User: The target is the plasmid maintenance system killer protein from Bacteroidales.

Target sequence: MNVVILDPDLDELLHTKKNKRYRKVERSKKLWEGLERTIQLMESVKNIDKLHEYSFLHYEKLKHGSYKGKSSVRIANGAIERLIFSENENGIEVYIIELNDTHYGNKR

Starting binder sequence: GVDERELRGYAGVMLRAVIRNNPAAALVSEEEVYRALRRDFSDGELESMLRALREGDLEAQIADYDRWWPVILRLADRKLGLQ

Modelled complex:
Amino acid sequence: MNVVILDPDLDELLHTKKNKRYRKVERSKKLWEGLERTIQLMESVKNIDKLHEYSFLHYEKLKHGSYKGKSSVRIANGAIERLIFSENENGIEVYIIELNDTHYGNKR
Amino acid sequence: GVDERELRGYAGVMLRAVIRNNPAAALVSEEEVYRALRRDFSDGELESMLRALREGDLEAQIADYDRWWPVILRLADRKLGLQ
Repeated sequence: MNVVILDPDLDELLHTKKNKRYRKVERSKKLWEGLERTIQLMESVKNIDKLHEYSFLHYEKLKHGSYKGKSSVRIANGAIERLIFSENENGIEVYIIELNDTHYGNKR
Repeated sequence: GVDERELRGYAGVMLRAVIRNNPAAALVSEEEVYRALRRDFSDGELESMLRALREGDLEAQIADYDRWWPVILRLADRKLGLQ
């Protein structure tokens, strides 16, 4: 799929390997490698429906709170961090809006 | 008006988003994107794009992406067509 990073902090992290908002990811090899692998996997699949084939992603459409109608995936086993994204009408392009590390806490 | 530093930062985000899916866009500089944004959009439009970014308005950001990614691809095409 086409993956569009809309979050400037996440873009900075990916581009420079540093960012104040995402310092936990910056400092964790597990989270950093998980983030990169997850984005690469999303780029490699044909469309959004293919994310269901990877149970470790825990792909879900969010039904409540400030992220209602958005989608999420895990980036690492046992980690609370989720990529939050929206997809276009035919599910071949995704817009990543943030990496959430509060498990949707204060955005609901 | 439009905050120049903030818009230049966003131009970088825009350019990298396009490069991710269109590697030829790596021929385009952030400065060229900034100048193209100033040329192709009014100050009101640019401020609206920056406000959507500051406020985390995802639907507005997606709509804005659909308006500006073709600008960057046209810049890339010009680089290739001139070489």

All structures and binding outcomes here are computed predictions, not assay measurements.

What does L58V do to the binder?

Model: L58, in helix 5, rests against the target's K70 and I97. Predicted binding improves, and the mutation is carried forward. Valine keeps only the I97 contact, so a compact hydrophobic side chain may fit better beside this target strand.

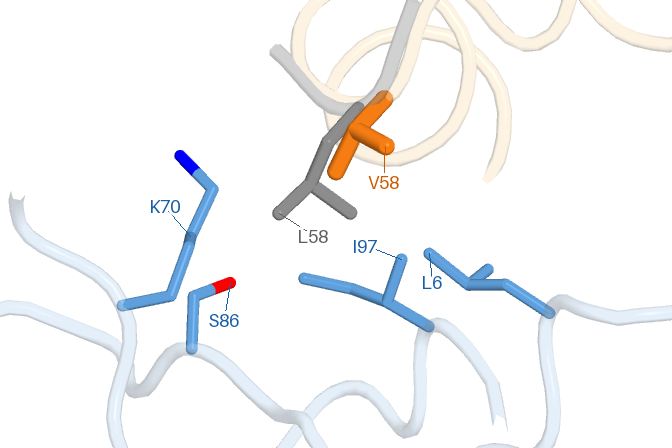
L58V is shown with the old side chain in gray, the new one in orange, and target residues L6, K70, S86 and I97 in blue. Only one of the repeated predictions is pictured each time, with dashes for its possible hydrogen bonds; some don't hold up in repeat predictions, and the text doesn't count them.

User: What about A17G/Y65F?

Model: A17, in helix 1, grazes target V3 and V4, while Y65, in helix 5, lies against target V4 and Y95. Predicted binding is greatly reduced, so the pair is dropped. No reliable bound arrangement emerges. Glycine may loosen the helix, or the tyrosine hydroxyl may matter, but the effects cannot be separated.

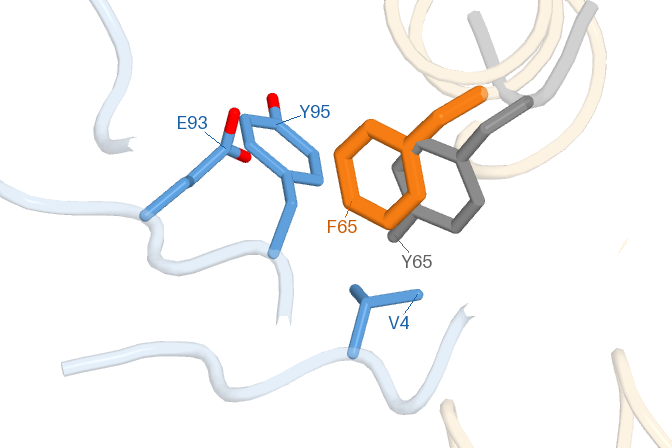
Y65F is shown with target V4, E93 and Y95.

User: How does R16Q/A17L fare?

Model: R16, next to A17 in helix 1, forms a salt bridge with target D11 and a hydrogen bond with target H15. This design sharply reduces predicted binding and is set aside. The binder cannot be placed with confidence, perhaps because of the lost charge, crowding at position 17, or both.

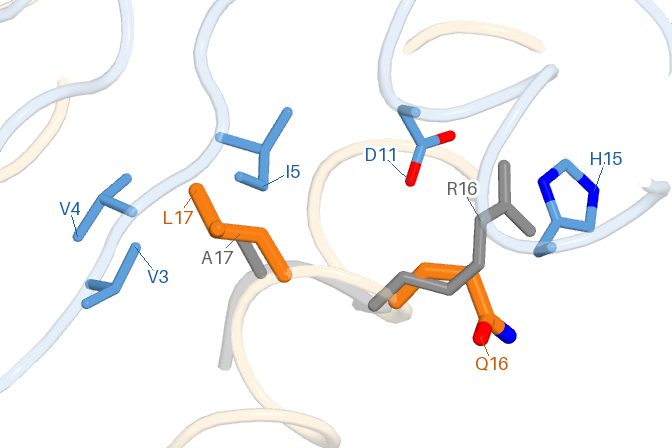
R16Q/A17L is laid onto the earlier design's pose, with target V3, V4, I5, D11 and H15.

User: And W69R?

Model: W69, in helix 5, has no lasting contact with the target. Predicted binding is improved, making this the best design so far. Arginine makes no steady contact in this model either, so the contacts do not explain the gain.

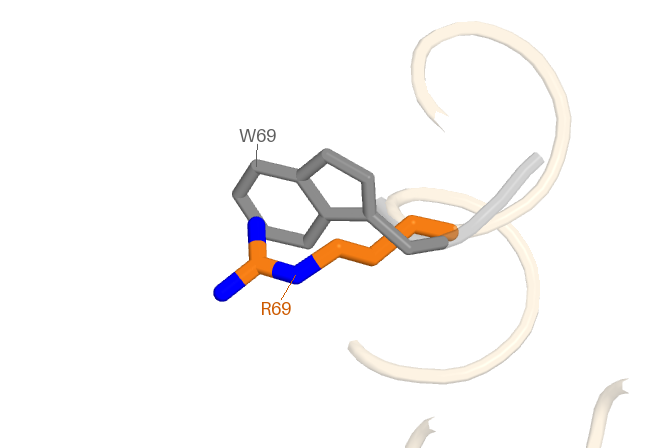
W69R is shown with no target residue near enough to draw.

User: What happens with V13R?

Model: V13, in helix 1, sits against P8 and D11 on a target helix. The mutation reduces predicted binding, so valine stays. Arginine touches the same residues, but the binder's R16 stops packing against D11. Two nearby arginines may compete for room around one aspartate.

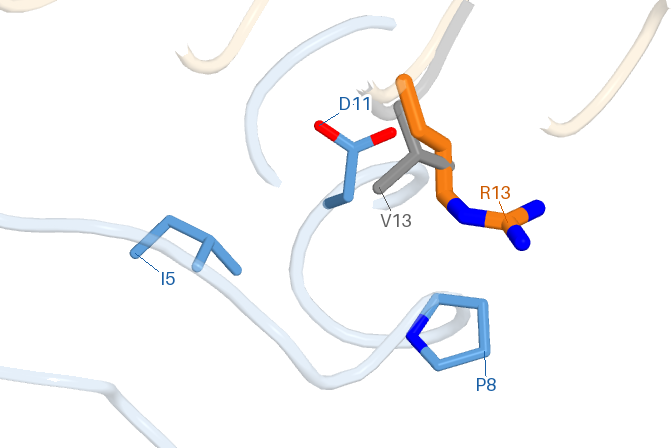
V13R appears with target I5, P8 and D11.

User: What does R20L do?

Model: R20, in helix 1, contacts target V3 and forms a salt bridge with target E43. Predicted binding falls steeply, and R20 is retained. Leucine still touches both residues but cannot pair with the glutamate, which suggests that the charge matters more than packing alone.

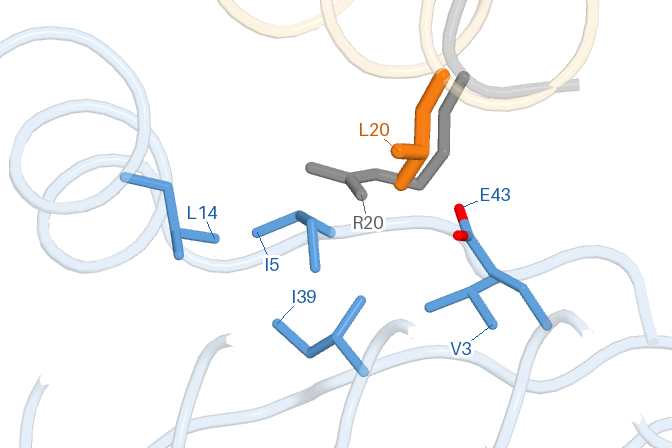
R20L is shown among target V3, I5, L14, I39 and E43.

User: And R20V/L53V?

Model: This replaces the same arginine along with L53, which meets target P8 from helix 4. Predicted binding is greatly reduced, and neither mutation is kept. The model yields no trustworthy complex. Losing the salt bridge is a plausible cause, while the effect of L53V alone is unknown.

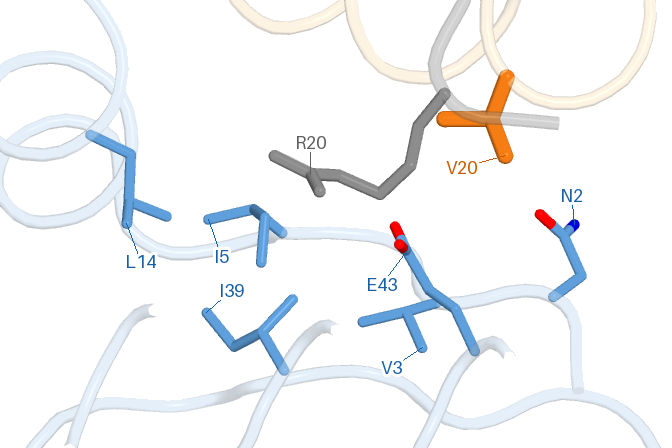
R20V is shown with target N2, V3, I5, L14, I39 and E43.

User: How about A17F?

Model: In the best design so far, A17 only brushes target V4. There is a large reduction in predicted binding, so alanine remains. With phenylalanine, the binder has no dependable placement. The ring probably needs more room than exists where helix 1 approaches the target.

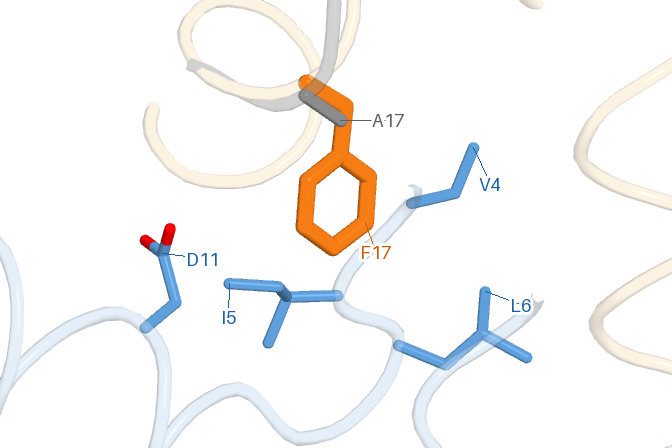
A17F appears with target V4, I5, L6 and D11.

User: What comes of V13Y?

Model: This changes the valine lying against target P8 and D11. Predicted binding improves, and tyrosine is carried forward. It keeps both contacts, packs against target I5 and hydrogen bonds to that residue's backbone. Binder Y10 also gains contact with target P8, while binder Q61 bonds to the backbone of target L6 and binder I62 leans on L6. These additions seem to outweigh some lost packing by binder R16, R20 and Y65.

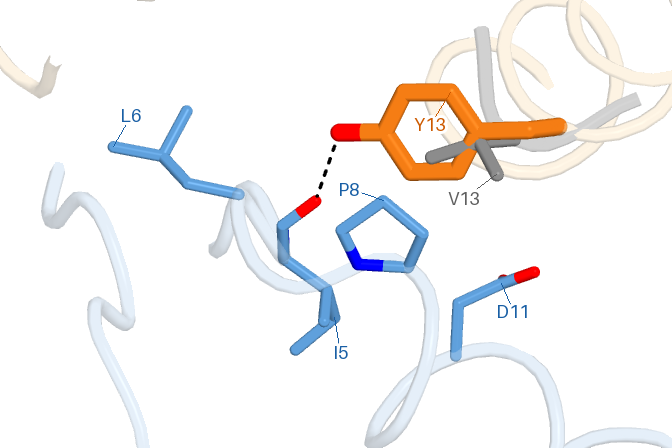
V13Y is shown with target I5, L6, P8 and D11.

User: What about Y13V/M14R?

Model: Y13 touches target I5, P8 and D11, while its helix 1 neighbor M14 has no steady target partner. Predicted binding is much reduced, so the Y13 design stands. R14 hydrogen bonds to the backbone of target L6, binder Y65 bonds to target E93, and binder R16 regains its packing on target D11. However, the I5 bond disappears, as do the contacts gained by binder Y10, Q61 and I62. Those losses may contribute, though both mutations could play a part.

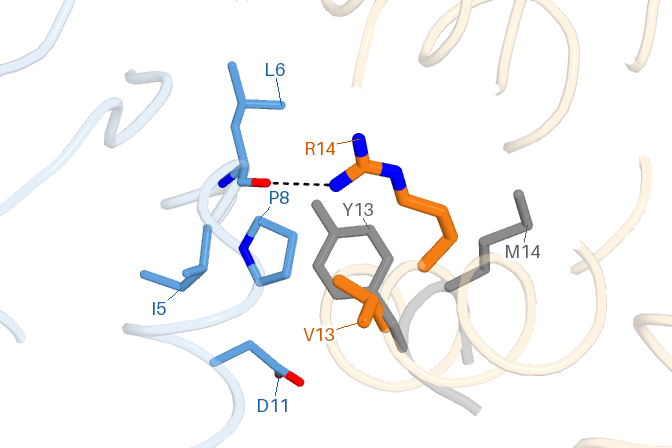
Y13V/M14R appears with target I5, L6, P8 and D11.

User: And Y13V/D66L?

Model: Y13 again starts out bonded to target I5, and D66, in helix 5, sits near the like-charged target E93. Predicted binding is improved, and this becomes the best design so far. V13 contacts target P8 and D11, while L66 only skims target E93 and Y95. Binder R16 regains contacts with target D11 and H15, and binder V58 reaches target K70, though binder Y10 and Q61 lose contacts.

Only D66L separates this design from the one that V13Y surpassed, so the gain points to that mutation, probably through relief of charge repulsion.

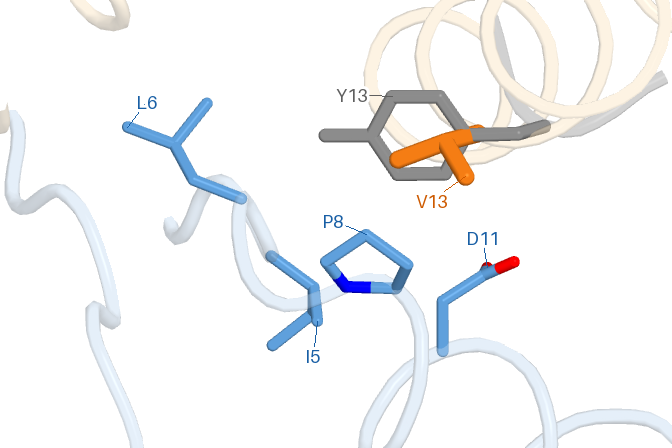
Y13V is shown with target I5, L6, P8 and D11.

User: How does N21Q/R69K do?

Model: N21, in helix 1, touches target N2 and hydrogen bonds to the backbone of target V3. R69 by now forms a salt bridge with target E93. The pair reduces predicted binding and is not kept. Lysine preserves the bridge, whereas glutamine touches N2 but loses the backbone bond. Its extra length may misplace the amide, although N21Q is not isolated here.

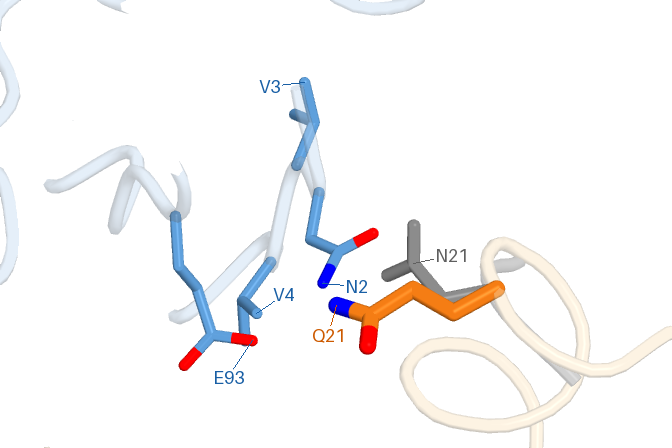
N21Q appears with target N2, V3, V4 and E93.

User: What happens with M14R/W68V?

Model: Neither M14 nor W68, in helix 5, holds a steady target contact. Predicted binding improves, and both mutations are kept. R14 lies against target L6 and bonds to its backbone, V68 has no lasting partner, and binder R16 loses its hydrogen bond to target H15. The new backbone bond may help, but it also formed in Y13V/M14R, so the gain could depend on W68V or on the D66L background.

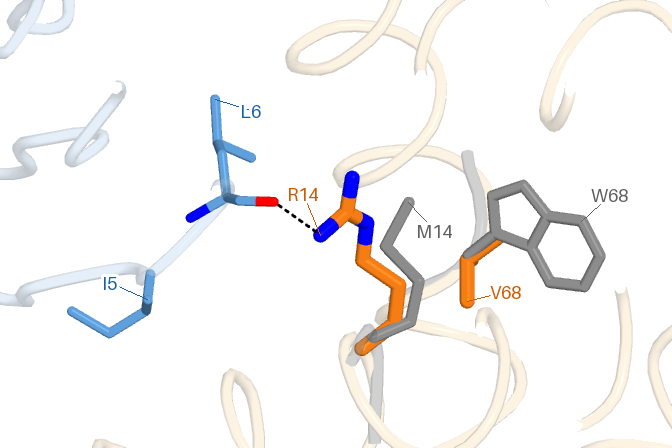
M14R/W68V is shown with target I5 and L6.

User: What does R69K do alone?

Model: R69 is paired with target E93. Predicted binding is essentially unchanged, and the best design so far keeps arginine. Lysine only grazes E93, while binder Y65 gains contact with target Y95. The salt bridge therefore seems dispensable here, or the added packing offsets its loss.

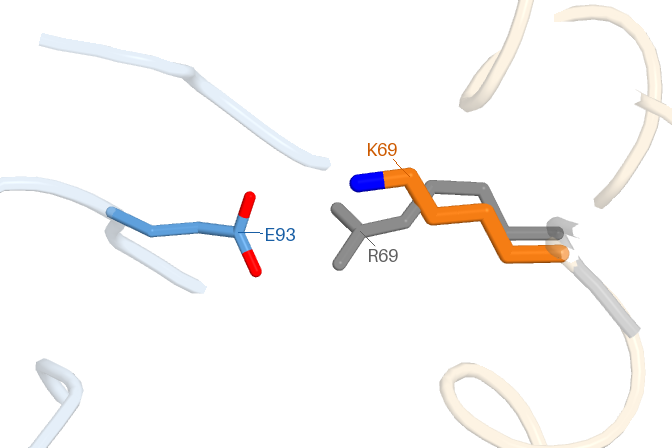
R69K appears beside target E93.

User: And R16K?

Model: R16 rests against target D11 and H15, forming a salt bridge with the former. Predicted binding is reduced, so arginine stays. Lysine retains all these contacts, leaving the difference unexplained, though arginine's broader charged group may suit the site better.

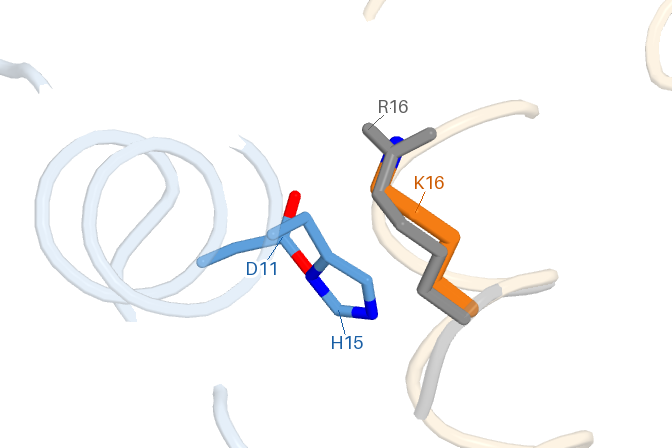
R16K is shown with target D11 and H15.

User: What about R20H/E55W?

Model: R20 touches target V3 and pairs with target E43, while E55, in helix 4, has no steady target contact. Predicted binding drops sharply, and the pair is discarded. Histidine touches both target residues but offers E43 a hydrogen bond in place of the salt bridge. W55 finds no lasting partner. Loss of charge would fit every replacement at position 20, although E55W may contribute.

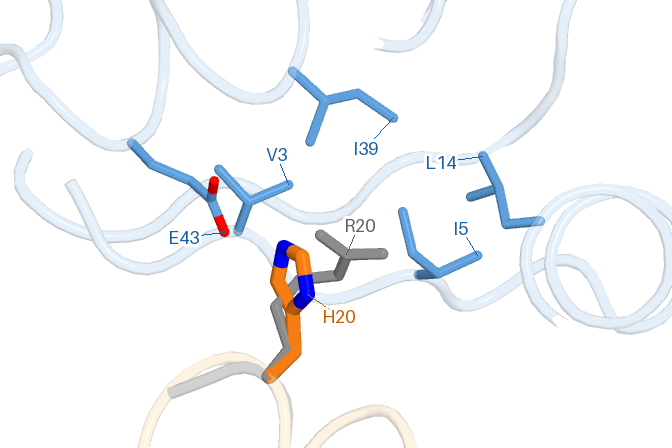
R20H is shown among target V3, I5, L14, I39 and E43.

User: Which design is best overall?

Model: It is the one carrying M14R/L58V/D66L/W68V/W69R. Its predicted binding is greatly improved over the start, and its interface is modelled with confidence.

Final binder sequence: GVDERELRGYAGVRLRAVIRNNPAAALVSEEEVYRALRRDFSDGELESMLRALREGDVEAQIADYLRVRPVILRLADRKLGLQ

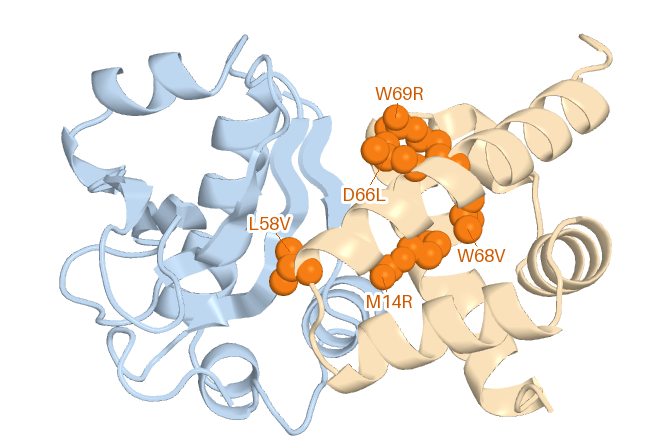
The whole final complex shows the target in pale blue and the binder in pale orange, with side chains that differ from the start as orange spheres.

User: What does this target want from a binder?

Model: The predictions favor a helix 1 with arginines at 16 and 20, paired with target D11 and E43. They also favor alanine at 17 and, less certainly, asparagine at 21 and arginine at 14 to bond with the backbone of target V3 and L6. Position 13 accepts valine against target P8, while tyrosine does better in the one background where they are directly compared.

Elsewhere, the favored design packs binder L53, V58, I62 and Y65 against target P8, I97, Y95 and V4, respectively. Of these, only position 58 is changed alone, with valine preferred to leucine. Near target E93, the predictions favor an uncharged residue at binder position 66 and accept arginine or lysine at 69.

They argue against removing the binder's positive charge at 20, shortening R16 to lysine, or placing arginine at 13, a bulky side chain at 17 or aspartate at 66.